Design review: a nanobody against a Parcubacteria bAvd-like protein

The starting design was a 121-residue nanobody that lay against a largely helical face of its target, a bAvd-like domain-containing protein from the Parcubacteria group. All structures and binding outcomes here were computed rather than measured.

Target sequence, possibly one domain of the protein: MTELKICYLLWHSFLIDLPRLTRYTLGVKIDNLFTELLGITIAAQYTKRTDKLEFLEELNRKFDNLKYFITILWEAKGLSAGKYAQLSQKLTRIGQMLGGWIALLKRNSPN

Starting design: EVQLVESGGGLVQPGGSLRLSCAASGSTFDILLMAWYRQAPGKGRELVAGIFEEWSRDYADSVKGRFTISRDNAKNTLYLQMNSLRPEDTAVYYCAFLVWDEEDGKVTLYWGQGTLVTVSS

Predicted starting complex, target first:
Amino acid sequence: MTELKICYLLWHSFLIDLPRLTRYTLGVKIDNLFTELLGITIAAQYTKRTDKLEFLEELNRKFDNLKYFITILWEAKGLSAGKYAQLSQKLTRIGQMLGGWIALLKRNSPN
Amino acid sequence: EVQLVESGGGLVQPGGSLRLSCAASGSTFDILLMAWYRQAPGKGRELVAGIFEEWSRDYADSVKGRFTISRDNAKNTLYLQMNSLRPEDTAVYYCAFLVWDEEDGKVTLYWGQGTLVTVSS
Repeated sequence: MTELKICYLLWHSFLIDLPRLTRYTLGVKIDNLFTELLGITIAAQYTKRTDKLEFLEELNRKFDNLKYFITILWEAKGLSAGKYAQLSQKLTRIGQMLGGWIALLKRNSPN
Repeated sequence: EVQLVESGGGLVQPGGSLRLSCAASGSTFDILLMAWYRQAPGKGRELVAGIFEEWSRDYADSVKGRFTISRDNAKNTLYLQMNSLRPEDTAVYYCAFLVWDEEDGKVTLYWGQGTLVTVSS
């Protein structure tokens, strides 16, 4: 997923600027979630249609966890409002793409 | 507002090929995903193939290996190459675009009018 990769690179560019304690706690957790999600999106290219919906719903749940931890990082003063806004805008777009993909698969009706 | 125009449908014999096109036009918009659906007589609408960005393709099992979905980003055009066509592929084919509307900040699913594909001797 190209959008998720762009979002990760943006996040990674902010990682070095995090306060030291936050970097090695929430920063590492967020980075691990990002790289896990990137790995899952690569694997999704090879997922059969019959498994795809369940796979995407799990991906969406993990993506929601990522959004939650980034919000916590901002609330803990680890991100500036401007950096949080940039990440949030990209995360919203990715969430719309995932939700749209799930909705399209659910519209697949034999009737 | 976005308008989708399908083309390339027609009558073809079993084993033949067709290439469908779907061109998007309209005001400033951002396309999040593109798909082809089909609806055979008396049946529900089936998702045939979808593109989620440039890298992710999804196909119905019944068409995998025979159909290829592709896009031209410069032209906002979606293609469906249909090879080894069977009578069971007879349907009205619709394109669908999920579009981010900059003006409203909303995501809208647009549909084309459909193009008929008939596979018959």

Numbering runs sequentially along each chain, not by an antibody scheme. In CDR1, Asp30 formed a salt bridge with target Arg93, while binder Leu32 and Leu33 covered a helical stretch from that arginine to target Leu104. In CDR2, Phe52 rested on target Trp101, Glu53 and Trp55 met the target's N-terminus, and Asp58 paired with target Arg49 and Lys52. CDR3 reached target Gln96, Leu104 and Arg107. Framework residues Tyr37, Arg45 and Leu47 added hydrogen bonds near the target's C-terminus.

1. Consider Tyr59 to Gln, which improved predicted binding. Both side chains at this CDR2 position only grazed target Arg49, so the local contacts did not explain the gain, although binder Leu32 newly packed against target Gln96. This mutant became the running best.

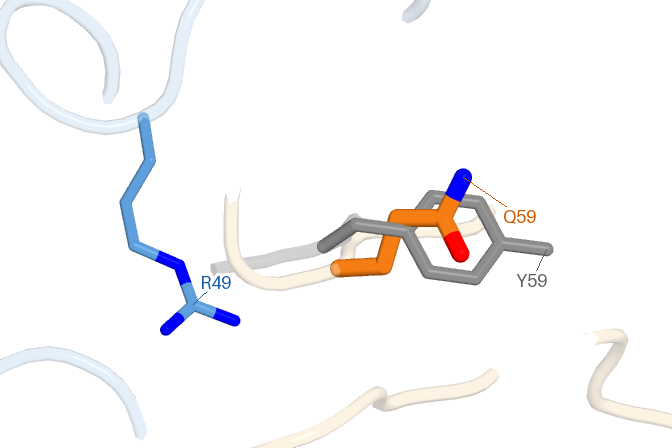
Tyr59 to Gln beside target Arg49, with the old side chain gray, the new one orange and target residues blue. The close-ups each come from a single predicted structure, whose polar contacts are dashed; a bond that most other predictions lack is treated as absent in the text.

2. Trp55 to Tyr and Val107 to Ser were evaluated together, and the result was a tighter predicted binder than the running best. In CDR3, valine had merely brushed target Gln96, whereas serine hydrogen-bonded to it through both backbone and side chain. In CDR2, tyrosine gave up what had become faint contacts with target Thr2 and Gln45. A small hydroxyl suits a glutamine amide and may explain the gain, but neither mutation was tested alone. Both were carried forward.

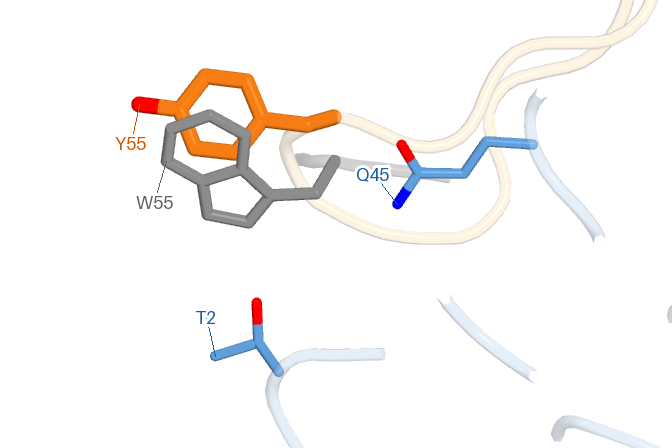
Trp55 to Tyr, with target Thr2 and Gln45.

3. A note on Leu32 to Phe: it weakened predicted affinity. The ring met the same target residues as leucine, Arg93, Gln96 and Met97, so the extra bulk found no new partner. A flexible aliphatic chain probably fitted this helical surface better. Leucine stayed.

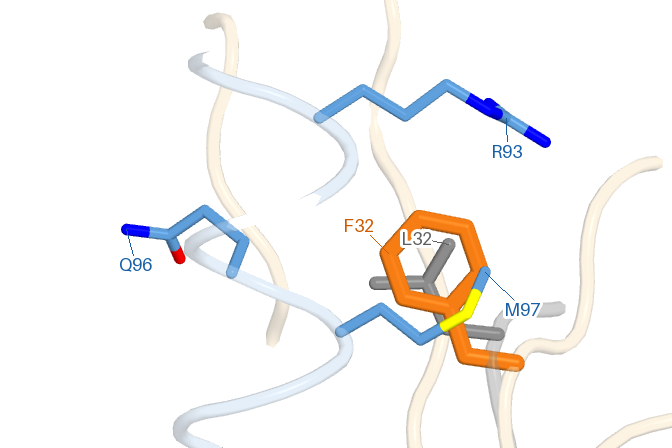
Leu32 to Phe, with target Arg93, Gln96 and Met97.

4. Consider Glu53 to Leu, Tyr55 to Phe, Ser56 to Thr and Glu102 to Asp, which together greatly worsened modelled binding. Leu53 still touched target Met97 but could not reproduce glutamate's hydrogen bonds to the backbone of target Thr2 and Glu3. The shorter Asp102 lost a hydrogen bond to target Gln89. These losses plausibly outweighed the new packing of Phe55 on target Thr2, and the set was dropped.

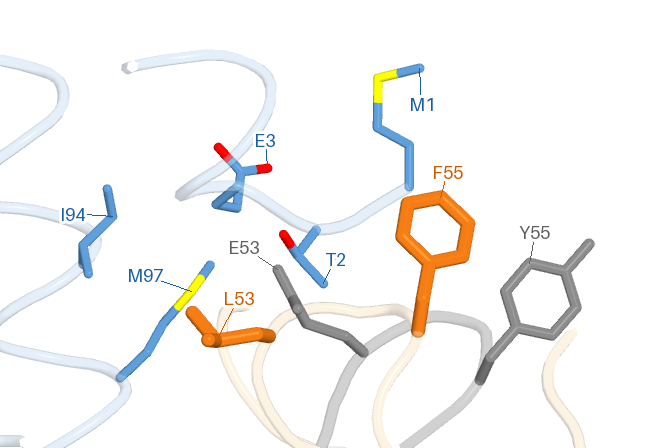
Glu53 to Leu and Tyr55 to Phe, with target Met1, Thr2, Glu3 and Met97.

5. Phe52 to Lys was evaluated alone, and the result was a far looser predicted binder than the running best. Phenylalanine had lain against target Trp101 and Leu104, whereas the mutant could not be placed reliably on the target. This hydrophobic patch probably could not accommodate a charge in place of a ring.

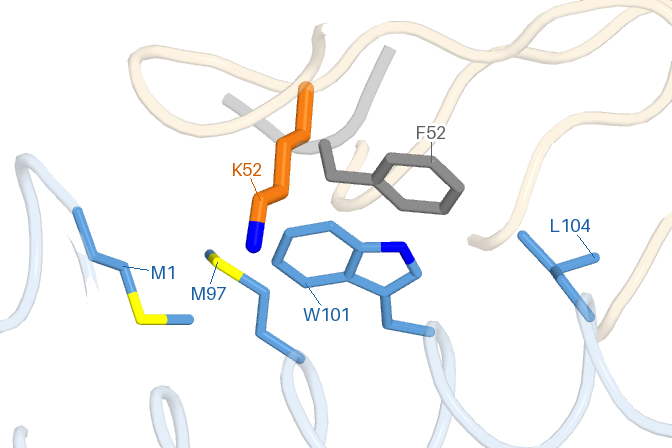
Phe52 to Lys laid onto the earlier design's pose, with target Met97, Trp101 and Leu104.

6. A note on Leu32 to Phe with Gln59 to Tyr: the pair sharply weakened predicted affinity. Both positions kept their contacts, but the binder's framework lost hydrogen bonds to target Asn108 and Ser109 and packing against target Pro110. The fall exceeded that with Phe32 alone, suggesting that glutamine was the better residue at position 59 in this background.

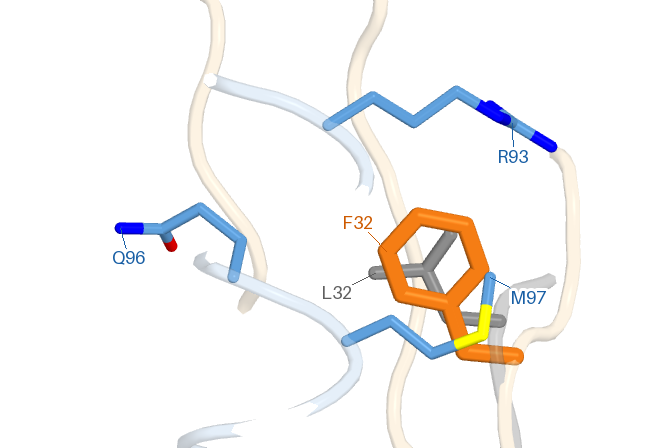
Leu32 to Phe beside target Arg93, Gln96 and Met97.

7. Consider Leu32 to Phe, Phe52 to Leu, Glu53 to Trp and Tyr55 to Gln, which made computed binding much worse. No dependable pose emerged, so the new contacts were unknown. The mutations removed both the ring that had met target Trp101 and the carboxylate that had held the target's N-terminal backbone, and either loss could have added to the cost of Phe32.

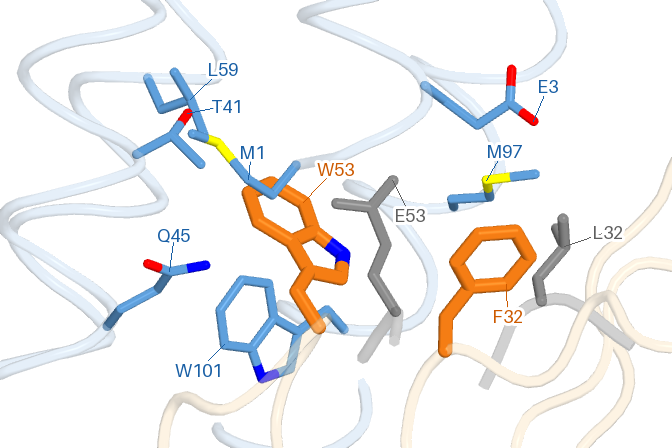
Glu53 to Trp and Leu32 to Phe, with target residues including Met1, Glu3, Met97 and Trp101.

8. Arg57 to Thr, Glu102 to Tyr, Ser107 to Gln and Leu109 to Pro were evaluated as a set, giving a much looser predicted binder. Its position on the target was uncertain. The three replaced CDR3 residues had engaged target Gln89, Gln96 and Arg107, respectively. Proline might also have distorted the binder's backbone, but the effects could not be separated.

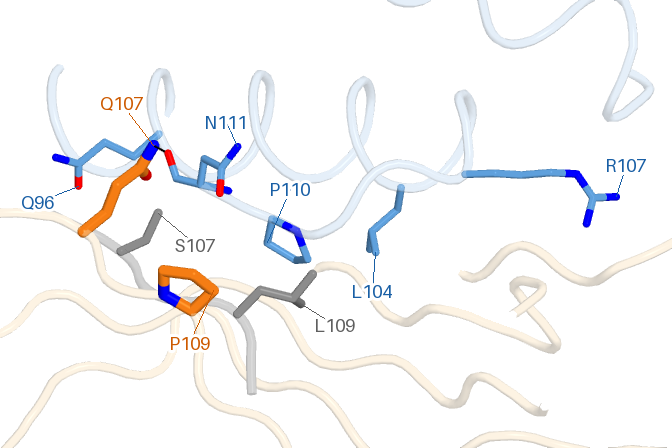
Ser107 to Gln and Leu109 to Pro, with target Gln96, Leu104, Arg107 and Pro110.

9. A note on Glu53 to Asn, Tyr55 to Gly, Ser56 to Gly and Asp58 to Ser: they greatly weakened modelled affinity. The complex had no trustworthy arrangement. CDR2 lost two acids, one that had bound the target's N-terminal backbone and one that had paired with target Arg49 and Lys52. Adjacent glycines may also have made the loop too flexible.

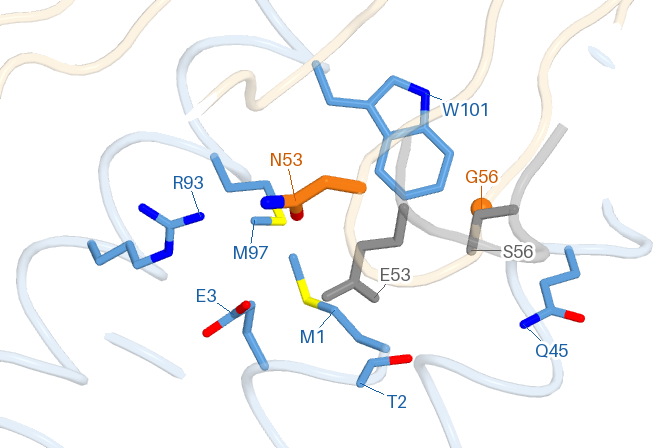
Glu53 to Asn and Ser56 to Gly laid onto the earlier design's pose, with target Met1, Thr2, Glu3 and Gln45.

10. Consider Ser56 to Ile, Arg57 to Glu, Asp58 to Gln and Gln59 to Asp, which severely worsened predicted binding. Glu57 formed a salt bridge with target Lys52 and a hydrogen bond with target Trp101, while Asp59 paired with target Arg49. However, the salt bridges of binder Asp58 disappeared, as did the hold of framework Leu47 on target Arg49. The placement of negative charge seemed to matter more than its amount.

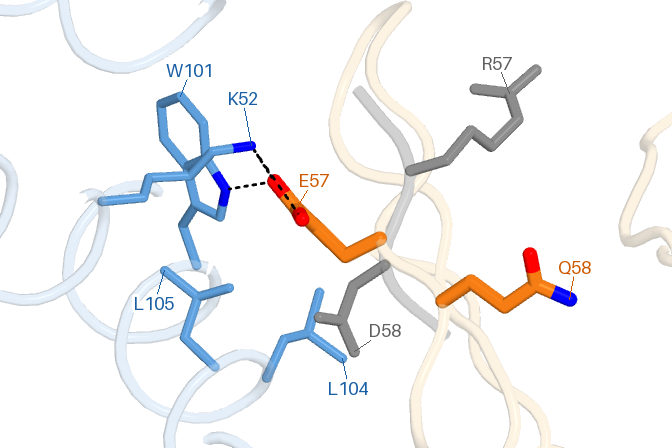
Arg57 to Glu and Asp58 to Gln, with the old binder laid onto the new pose, beside target Lys52, Trp101 and Leu105.

11. Phe52 to Tyr was evaluated alone, and the mutant was predicted to bind about as tightly as the running best. Tyrosine kept the packing against target Trp101 and added a hydrogen bond to it, but lost contact with target Leu104. Set beside the lysine result, this suggested that the ring mattered and the hydroxyl brought no net benefit. Phenylalanine was retained.

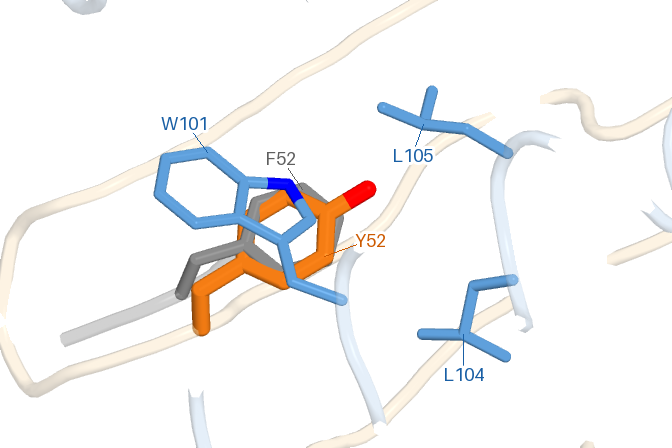
Phe52 to Tyr, with target Trp101, Leu104 and Leu105.

12. A note on Leu109 to Ser: it weakened predicted affinity by a large margin. This CDR3 leucine had leaned on target Arg107, whereas serine made no lasting contact, and framework Glu46 also came away from target Pro110. Arginine's long stem offers a nonpolar surface, which serine was probably too short and polar to cover.

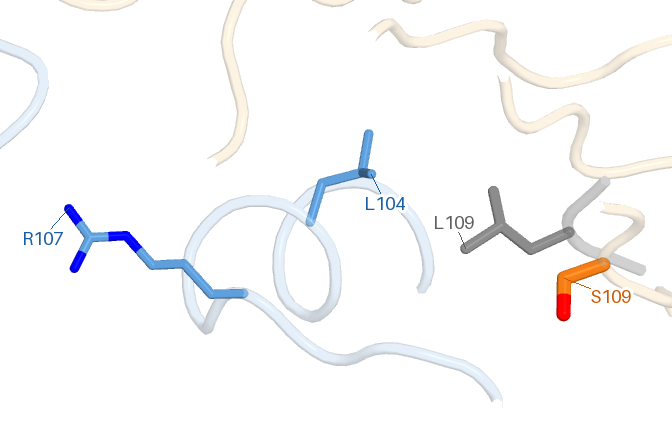
Leu109 to Ser, with target Leu104 and Arg107.

13. Consider Leu32 to Asn, Leu33 to Arg, Asp58 to Leu and Ser107 to Asn, which left computed binding far worse. The mutant had no reliable placement. Polar and charged groups replaced the leucines that had covered target Met97, Gly100 and Leu104, while a hydrocarbon replaced the acid facing target Arg49 and Lys52. Both patches were probably mismatched.

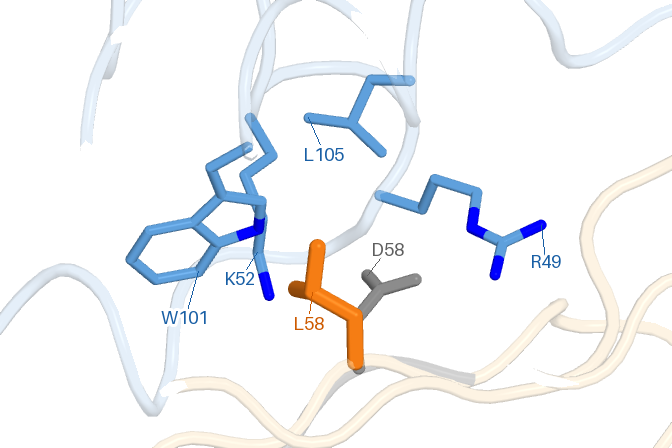
Asp58 to Leu laid onto the earlier design's pose, with target Arg49, Lys52, Trp101 and Leu105.

14. Glu53 to Asp, Val99 to Ile, Gly105 to Leu and Leu109 to Val were evaluated together, yielding a far looser predicted binder. Asp53 still bonded to the backbone of target Thr2 but no longer to that of target Glu3, and Val109 fell short of target Arg107. Binder Ile99 and Leu105 offered little or no contact in return. Reach may therefore have mattered at positions 53 and 109 even with the chemistry conserved.

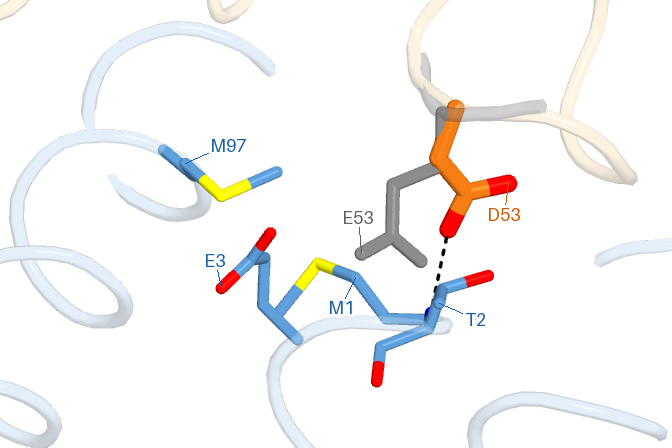
Glu53 to Asp, with target Met1, Thr2, Glu3 and Met97.

15. A note on Ser56 to Ile, Arg57 to Thr, Gln59 to Tyr and Trp100 to Tyr: they improved predicted affinity. Where serine had only skimmed target Gln45, Ile56 packed against target Met1 and Trp101, and binder Leu33 also gained contact with that tryptophan. Tyr100 kept target Gln96 and exchanged target Thr92 for Arg93. Binder positions 57 and 59 stayed peripheral, though losing arginine may have eased repulsion near target Lys52. Fuller hydrophobic cover was a plausible cause, but no mutation was isolated, and Ile56 had also appeared in the much poorer mutant 10. All four entered the running best.

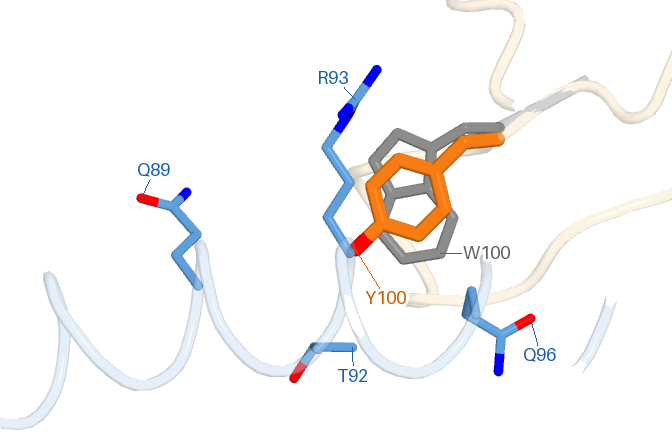
Trp100 to Tyr, with target Gln89, Thr92, Arg93 and Gln96.

16. Consider Leu32 to Phe, Tyr100 to Trp, Gly105 to Leu and Leu109 to Val, which greatly worsened modelled binding. Trp100 added contact with target Thr92, and Leu105 with target Gln89. Val109, however, left target Leu104 and Arg107 for Pro110, and framework Arg45 lost its backbone hydrogen bond to target Ser109. The result fitted the earlier single mutations that favored leucine at binder positions 32 and 109.

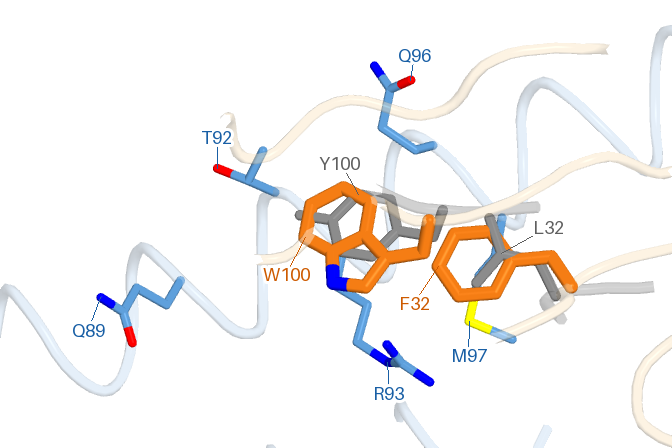
Tyr100 to Trp and Leu32 to Phe, with target Thr92, Arg93, Gln96 and Met97.

17. Glu102 to Asp was evaluated alone, and predicted binding was about as tight as that of the running best. The hydrogen bond to target Gln89 dwindled to a glancing contact, so it was apparently worth little. This pointed to the CDR2 mutations as the likelier trouble in mutant 4. Glutamate stayed.

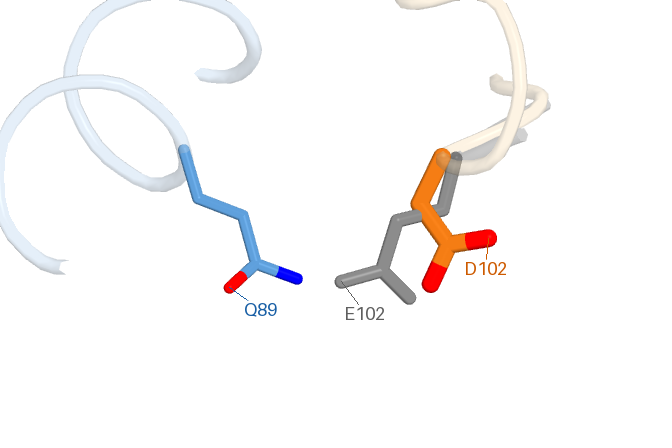
Glu102 to Asp, with target Gln89.

18. A note on Leu32 to Pro with Phe52 to Ile: the pair weakened computed affinity. Proline kept target Met97 but lost target Arg93 and Gln96, while isoleucine met target Met97 and Trp101 as the ring had. The smaller CDR1 footprint was the visible loss, although removing the aromatic surface could also have contributed.

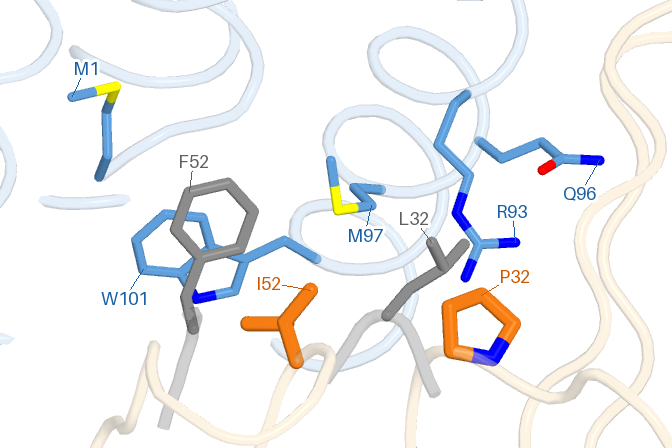
Leu32 to Pro and Phe52 to Ile, with target Arg93, Gln96, Met97 and Trp101.

19. Consider Leu32 to Phe, Phe52 to Tyr, Tyr100 to Phe and Ser107 to Thr, which made predicted binding much worse. The rings at positions 52 and 100 kept their partners, but Phe32 retained only target Met97. Thr107 touched target Gln96 without hydrogen-bonding to it, perhaps because its methyl group altered the fit. The framework again lost its bond to target Ser109, and a new salt bridge from binder Glu102 to target Arg93 evidently did not compensate.

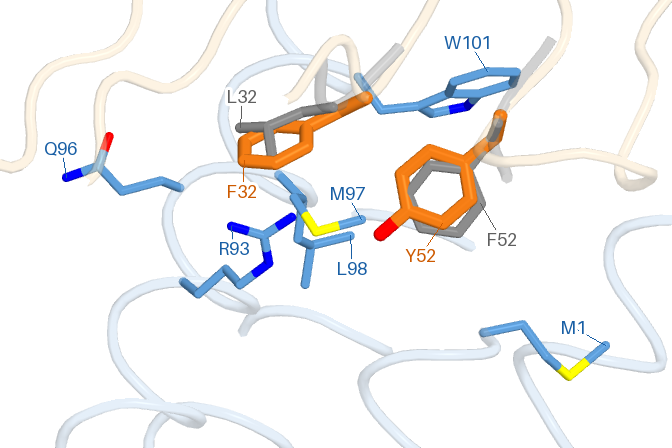
Phe52 to Tyr and Leu32 to Phe, with target Arg93, Gln96, Met97 and Trp101.

The best design overall was mutant 15, which had a confidently modelled interface and was predicted to bind far better than the start. It carried Trp55 to Tyr, Ser56 to Ile, Arg57 to Thr, Trp100 to Tyr and Val107 to Ser, with position 59 back at its original tyrosine.

Final design: EVQLVESGGGLVQPGGSLRLSCAASGSTFDILLMAWYRQAPGKGRELVAGIFEEYITDYADSVKGRFTISRDNAKNTLYLQMNSLRPEDTAVYYCAFLVYDEEDGKSTLYWGQGTLVTVSS

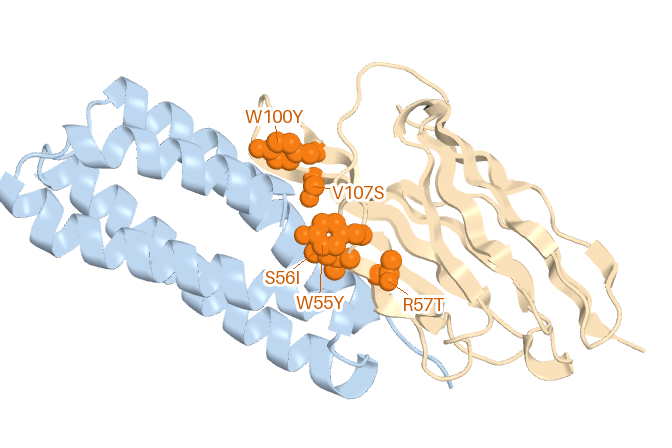
The final complex, with the target pale blue, the binder pale orange and side chains that differ from the start as orange spheres.

Against this target, the predictions favored close-fitting nonpolar cover along the helix from target Arg93 to Arg107. Single mutations gave the firmest evidence: the binder did best with leucine at 32, phenylalanine or tyrosine at 52, and leucine at 109. Binder Leu33, Ile56 and Tyr100 completed that surface, though they were varied only in combinations.

Around that core, and again judging from combined mutations, the predictions favored precisely placed polar groups: binder Glu53 for the target's N-terminal backbone, binder Asp58 for target Arg49 and Lys52, and binder Ser107 for target Gln96. Framework contacts with the target's C-terminal tail also seemed worth preserving, since many of the poorest mutants lost some of them. The changes to avoid were a bulky ring at 32, a positive charge at 52, a shorter side chain at 109, and probably any shortening, moving or removal of the acids at 53 and 58.